The target was an RNA polymerase sigma-70 region 2 domain-containing protein from Sphingobacteriia.

Target sequence: MKEFEKYTDGEVIQKVVKGETKLFEIIIRRYNPFLYKIGRSYNYKHEDTQDLMQDTFIDVFIGLPKFENRSTLKTWIIKIMLNNCYKMQQKWSAKV

Starting nanobody, numbered sequentially along the chain: EVQLVESGGGLVQAGGSLRLSCVASGITVEDHVLAWYRQPPGNERDWVATIIDDDILYADSVKGRFTVSRDNAKNTLYLQMNSLEPEDTATYYCWDYNDLIWGQGTLVTVSS

Here is the predicted structure of the unmutated complex.
Amino acid sequence: MKEFEKYTDGEVIQKVVKGETKLFEIIIRRYNPFLYKIGRSYNYKHEDTQDLMQDTFIDVFIGLPKFENRSTLKTWIIKIMLNNCYKMQQKWSAKV
Amino acid sequence: EVQLVESGGGLVQAGGSLRLSCVASGITVEDHVLAWYRQPPGNERDWVATIIDDDILYADSVKGRFTVSRDNAKNTLYLQMNSLEPEDTATYYCWDYNDLIWGQGTLVTVSS
Repeated sequence: MKEFEKYTDGEVIQKVVKGETKLFEIIIRRYNPFLYKIGRSYNYKHEDTQDLMQDTFIDVFIGLPKFENRSTLKTWIIKIMLNNCYKMQQKWSAKV
Repeated sequence: EVQLVESGGGLVQAGGSLRLSCVASGITVEDHVLAWYRQPPGNERDWVATIIDDDILYADSVKGRFTVSRDNAKNTLYLQMNSLEPEDTATYYCWDYNDLIWGQGTLVTVSS
């Protein structure tokens, strides 16, 4: 993955949507630390935060062909992550 | 430079109402994911509400009493607080998830 770090988010999206799906790992690497901070801000444990991040990246991947660039990719990923955090709160009624 | 400036705090009697404002600069409020948090004296910051596009999520402790709104023309996020209780006493902060930036806060004191 030595050359993947030089692609913009827009370039990665275009390639993934055209079938270079392994390049989605670039998006995961870029946004893992940021999403981890979000999950931890809800006081979720490490393991729960990782599960939420995994669900989020799955949702992002599935939705990527329909991403309309009305917002940045970062904003869009944040929205998906926060919706997943909210669903978890409603399901377990737990919040610290 | 991204800045969030809260205002509207003050002293209010229990049962009263206040409206807080968060004026943003360096961003467009409708393009970011924004939230209200509060920090009671001597305690950690607690989540209050988040606005995501047209959806607003509230903490259970404030549902039905607090309302978030946005005025895009003024680049401002609002928190309308009704039926205030002494437990609502806190410094209220505006938070930008996209930039990981806090405002300076505005103090709300609810007396019994």

All structures and binding outcomes described here were computed rather than measured.

The first candidate combined T50I, L57I, Y97N and L100F, and showed a predicted loss in affinity. In the parent, Thr50 had only grazed the target's Leu82, but Leu57 lay against target Tyr86, Tyr97 against Ile78 and Leu82, and Leu100 against Phe34 and Lys37. The candidate could not be placed reliably. A small, polar asparagine at 97 seemed a poor match for aliphatic partners, though no mutation could be singled out.

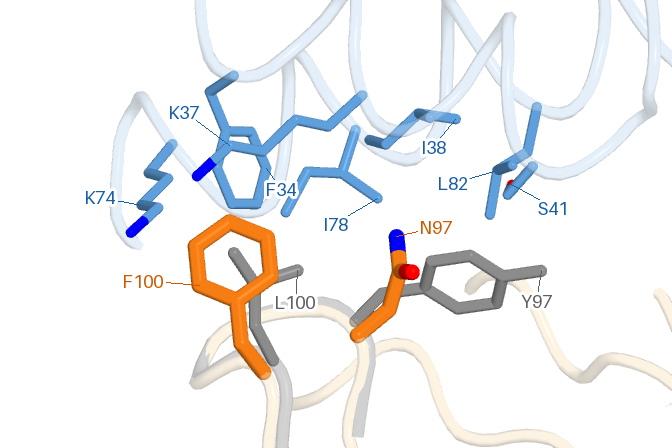
Y97N and L100F on the parent's pose near target Phe34, Lys37, Ile78 and Leu82, with old side chains gray, new ones orange and target residues blue. These views use one predicted model apiece and draw its polar contacts as dashes; only those that persist from model to model count as bonds in the text.

Next came N98D, and modelled binding held steady. Asn98 in CDR3 had made a backbone hydrogen bond to the target's Lys74, hydrogen-bonded to Thr75 and rested on Ile78. The aspartate merely brushed Phe34 and Lys74, while the binder's Tyr37 and Trp47 picked up target Ser41 and Tyr42, perhaps in compensation. The parent stayed.

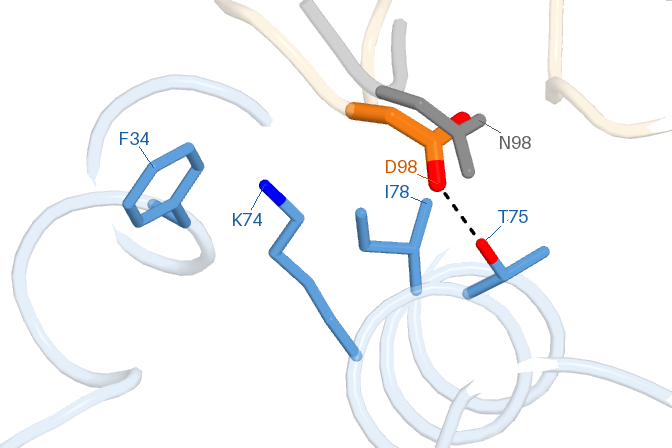
N98D near target Phe34, Lys74, Thr75 and Ile78.

The N98G candidate's affinity was estimated to be lower than the parent's. No trustworthy pose emerged. Glycine removed the side chain that had sat by the target's Thr75 and Ile78, and probably also loosened the backbone that bonded to Lys74.

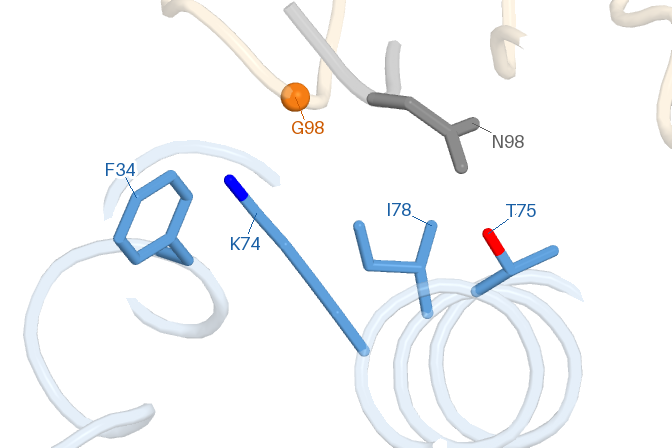
N98G near target Phe34, Lys74, Thr75 and Ile78.

After I52F, L57F, N98S and L100I together, predicted binding was weaker. The complex was again too uncertain to read. Phenylalanine might have crowded the place where Ile52 met the target's Lys79 and Leu82, or serine might have fallen short of Thr75, but the effects could not be separated.

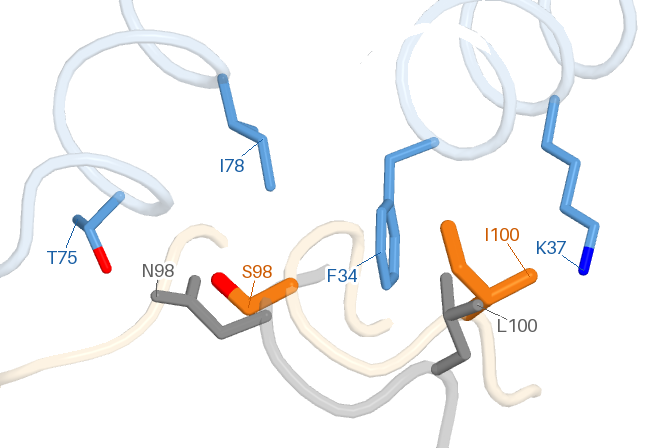
N98S and L100I near target Phe34, Lys37, Thr75 and Ile78.

L57F alone gave no change in computed affinity. The phenylalanine in CDR2 leaned on the target's Tyr86 as the leucine had, so a ring by itself apparently added nothing. The mutation was not kept.

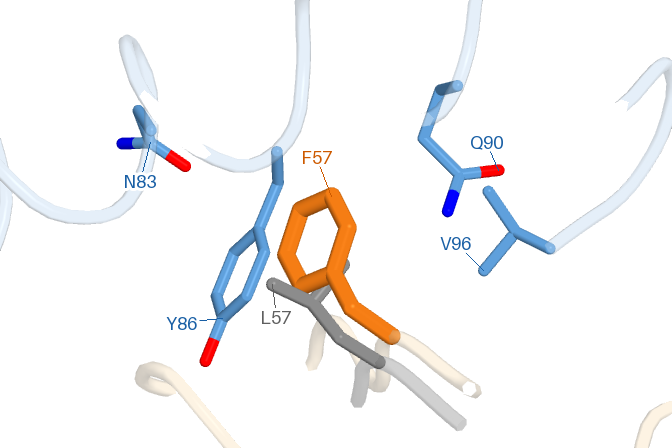
L57F near target Asn83, Tyr86, Gln90 and Val96.

With I52V, binding stayed about level in the model. The shorter CDR2 side chain still reached the target's Lys79 but let go of Leu82, while binder Tyr37 and Trp47 again settled against target Ser41 and Tyr42. The lost methyl group seemed dispensable, and the starting design remained the parent.

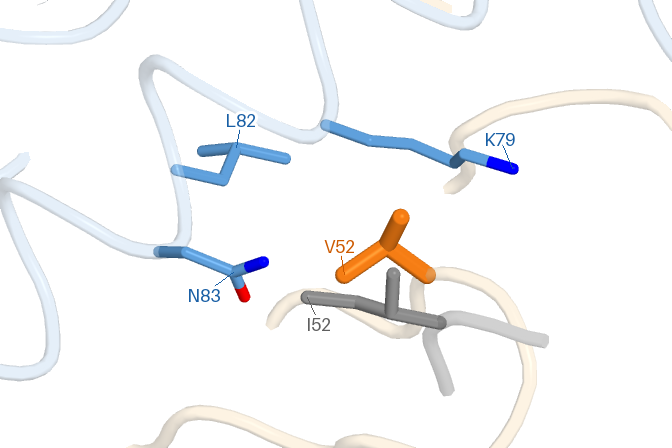
I52V near target Lys79, Leu82 and Asn83.

For L57Y, the estimated affinity was higher than the parent's. Tyrosine preserved the packing against the target's Tyr86 and added a hydrogen bond to Asn83. Since phenylalanine had been neutral, the hydroxyl was the likely source of the gain. This candidate became the parent.

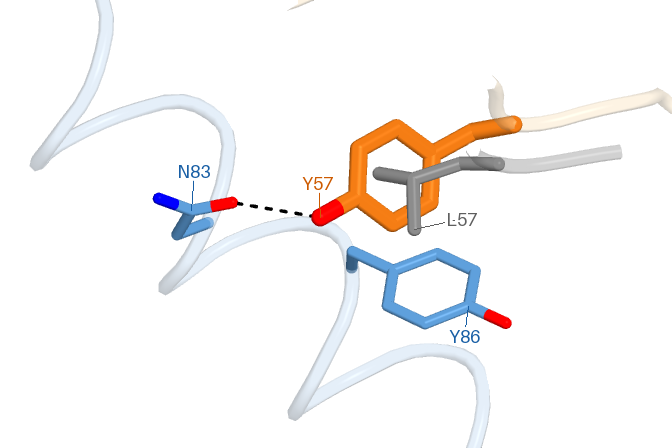
L57Y beside target Asn83 and Tyr86.

N98D was then tried on this new parent, and predicted binding was stronger. This time the aspartate retained the asparagine's bonds to target Lys74 and Thr75 and its contact with Ile78. Elsewhere, binder Val33 gained target Lys79, and binder Thr50 both touched and hydrogen-bonded to target Tyr86, although binder Asp31 lost a backbone bond to Thr75. A negative charge plausibly suited this lysine-rich surface, but the earlier neutral result suggested that the benefit depended on context. Asp98 was carried forward.

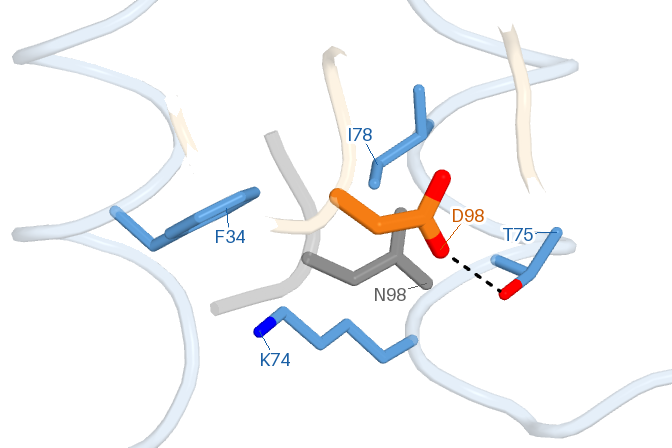
N98D among target Phe34, Lys74, Thr75 and Ile78.

Y97I brought a computed loss in affinity. Tyr97 in CDR3 had spanned the target's Ile38, Ile78 and Leu82, whereas isoleucine reached only Ile38. Binder Thr50 gained a hydrogen bond to target Tyr42, but in this setting the smaller residue appeared to cover the hydrophobic patch less well. Tyrosine stayed.

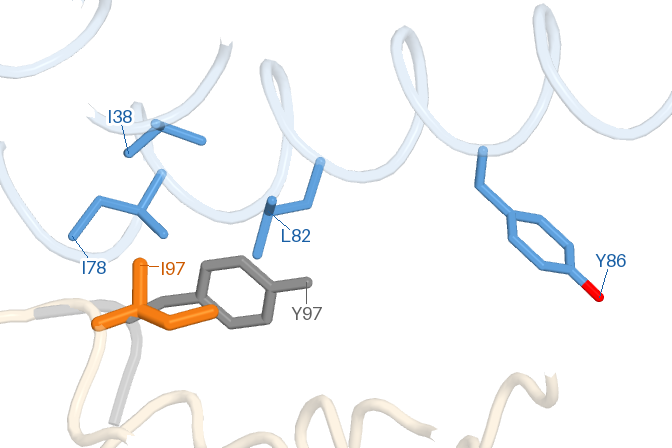
Y97I near target Ile38, Ile78, Leu82 and Tyr86.

Y58H followed, and modelled binding was essentially unchanged. Neither residue at this CDR2 position made a lasting contact with the target, which probably explained the indifference. Binder Tyr97 gained a contact with target Tyr42, but the parent was retained.

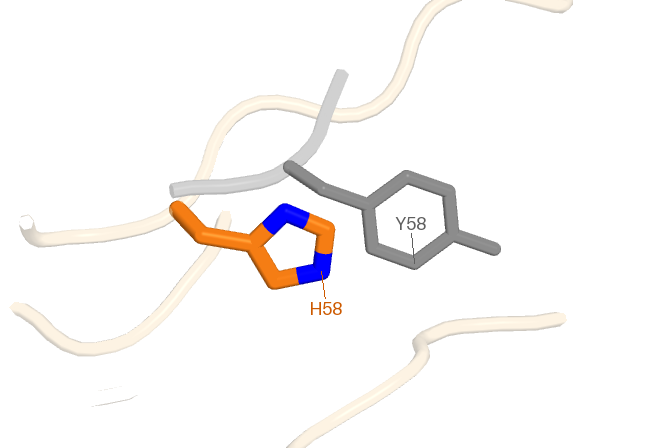
Y58H, with no target residue close enough to be drawn.

With D53E, W95T, Y97N and L100V, affinity was estimated to be far below the parent's, and there was no dependable pose. Asp53 had formed a salt bridge with the target's Lys79, while Trp95 had no persistent contact. Shrinking Tyr97 and Leu100 together probably stripped hydrophobic cover from target Phe34, Ile38, Ile78 and Leu82, though the other mutations could also have contributed.

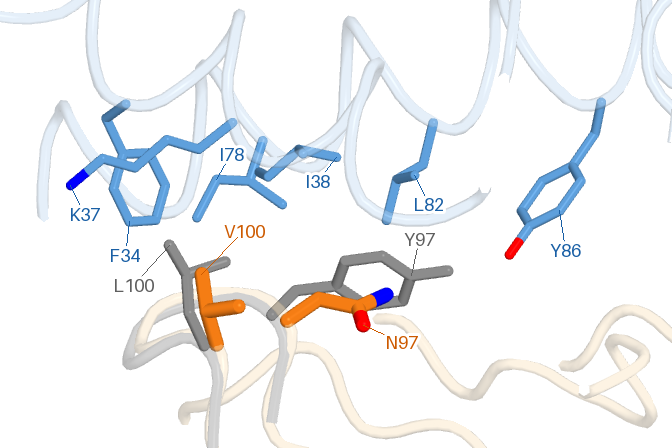
Y97N and L100V on the parent's pose near target Phe34, Lys37, Ile38, Ile78 and Leu82.

After D31E, I56L, Y58H and Y97I together, predicted binding was much stronger. Glu31 in CDR1 only skimmed the target's Thr75, as the aspartate had, position 56 stayed out of contact, and His58 lightly touched target Tyr86. Ile97, however, now reached Ile38, Ile78 and Leu82, just as the tyrosine had. The framework also engaged, with binder Tyr37 against target Ser41, and both the Arg45 backbone and Asp46 hydrogen-bonded to target Asn43. In exchange, binder Thr50 left Tyr86 and Asp53 stopped packing against Lys79, while keeping its salt bridge.

On their own, Y97I had been unfavorable and Y58H neutral, so the gain may have reflected a reseating of the nanobody that no single mutation could be credited with. All four passed into the new parent.

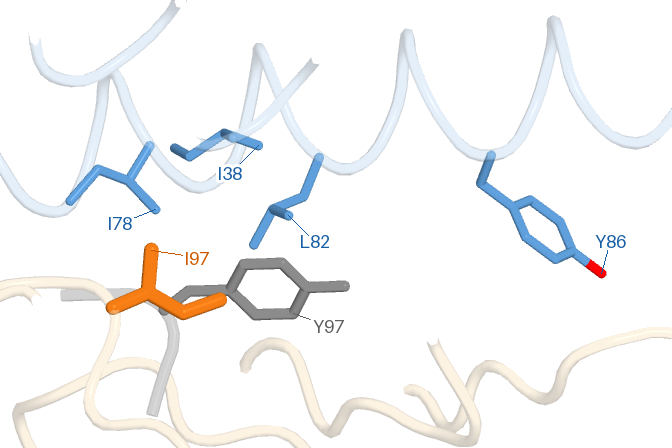
Y97I among target Ile38, Ile78, Leu82 and Tyr86.

L100M produced no real change in computed affinity. Methionine lay against the target's Phe34 and Lys37 as leucine had, suggesting that either flexible hydrophobic side chain could serve at this CDR3 position. Leucine was kept.

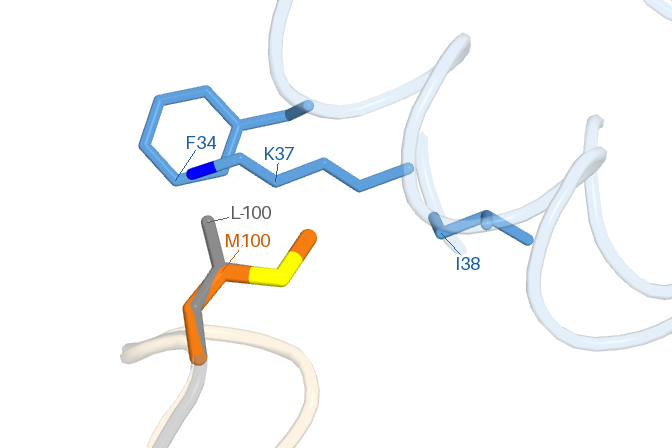
L100M near target Phe34, Lys37 and Ile38.

When Y57Q was tried, modelled binding rose. Glutamine maintained both the hydrogen bond to the target's Asn83 and the packing against Tyr86, while binder Lys63 lost a hydrogen bond to Tyr86. These contacts did not explain the improvement, but they supported the idea that position 57 needed polar reach more than a ring. This candidate became the parent.

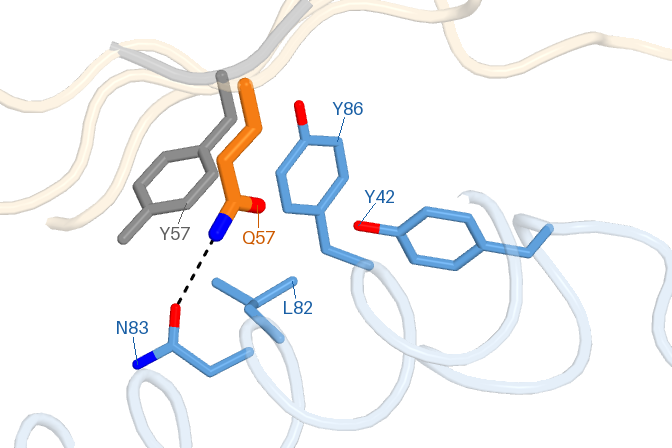
Y57Q near target Tyr42, Leu82, Asn83 and Tyr86.

The candidate with E31D, I52L, D53E and D99L had a lower estimated affinity than the parent. Position 31 still only grazed the target's Thr75, and position 99 remained out of contact. Glu53 preserved the salt bridge to target Lys79 and also packed against it, but Leu52 lost target Leu82 and binder Trp95 lost target Ile38. Poorer hydrophobic packing was a possible cause, although I52V had earlier given up Leu82 at no apparent cost. None of these mutations was kept.

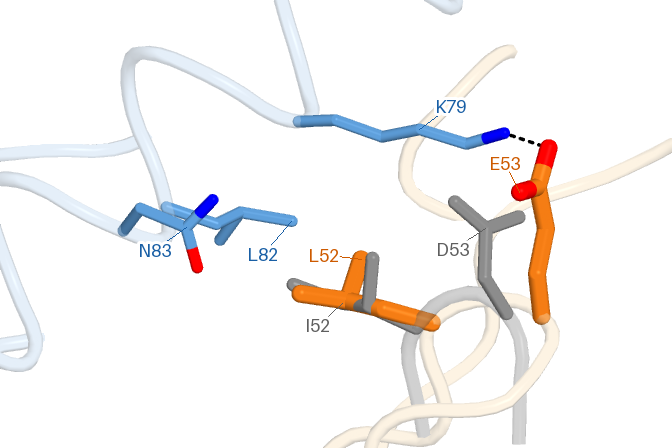
I52L and D53E near target Lys79, Leu82 and Asn83.

After I97P, predicted binding was about the same. Proline held the target's Ile38 and Ile78 but not Leu82, and binder Val33 slipped off Ile78. A stiffer loop may have made up for the thinner packing, so complete coverage of the patch did not seem essential. Ile97 stayed.

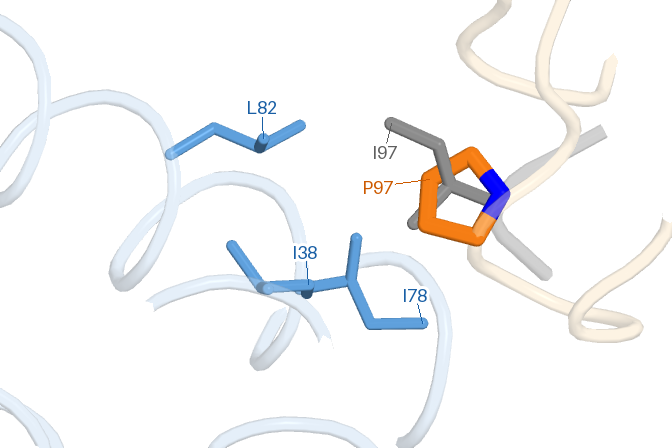
I97P near target Ile38, Ile78 and Leu82.

Combining I52Q, Q57I, W95D and L100E gave a large computed loss in affinity, with no credible pose. Position 52 became polar beside the target's Leu82, and position 57 lost the group that bonded to Asn83. Carboxylates replaced Trp95, which had rested on target Ile38 and Ser41, and Leu100, which had covered Phe34 and Lys37. Placing charges against hydrophobic surface was probably costly, but the individual contributions remained unknown.

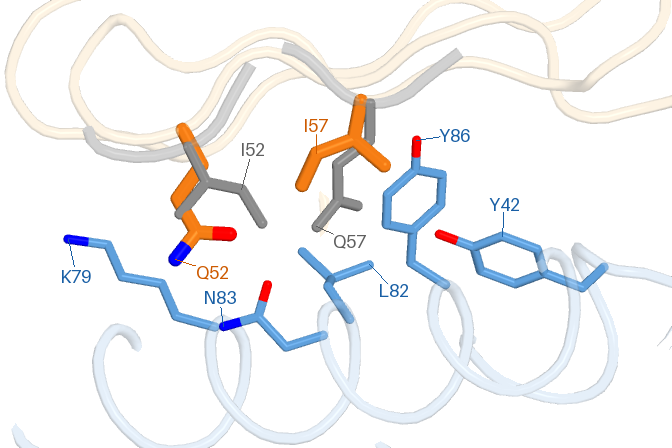
I52Q and Q57I on the parent's pose near target Tyr42, Lys79, Leu82, Asn83 and Tyr86.

The best design overall was the Y57Q candidate, which differed from the start by D31E, I56L, L57Q, Y58H, Y97I and N98D. It was predicted to bind far better than the starting nanobody, through a confidently modelled interface.

Final sequence: EVQLVESGGGLVQAGGSLRLSCVASGITVEEHVLAWYRQPPGNERDWVATIIDDDLQHADSVKGRFTVSRDNAKNTLYLQMNSLEPEDTATYYCWDIDDLIWGQGTLVTVSS

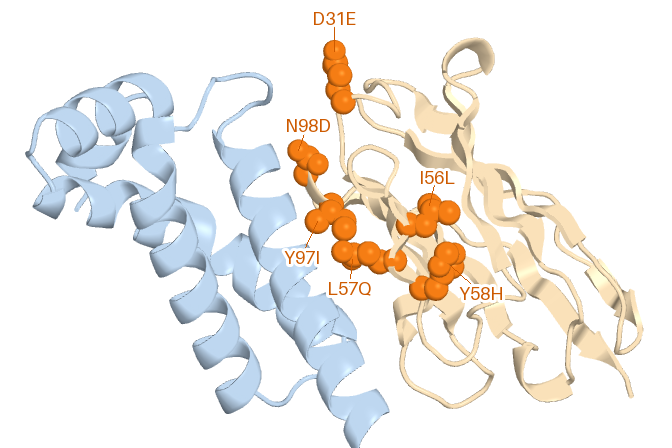
The final complex, with the target pale blue, the binder pale orange and side chains that differ from the start as orange spheres.

Taken together, the predictions favored nonpolar side chains across the target's helical face. Binder Val33, Ile52, Trp95 and Ile97 shared the patch formed by target Ile38, Ile78 and Leu82, while leucine or methionine at 100 covered Phe34 and Lys37. At 97, tyrosine, isoleucine and proline could each serve, depending on the rest of the binder.

Around that core, the models favored a hydrogen-bonding residue at 57, best of all glutamine, to reach target Asn83 while lying on Tyr86. At 98 they favored aspartate by target Lys74 and Thr75, once 57 was polar. The best design also retained Asp53 against target Lys79 and used its framework, with Tyr37 on target Ser41, Arg45 and Asp46 bonded to Asn43, Trp47 on Tyr42, Tyr86 and Gln89, and Asp60 bonded to Ser93.

The predictions argued against glycine at 98 and, less directly because these mutations came only in groups, against asparagine at 97, glutamine at 52 and acidic residues at 95 and 100. They also cautioned against judging a mutation in only one background, since both N98D and Y97I fared differently as the rest of the nanobody changed.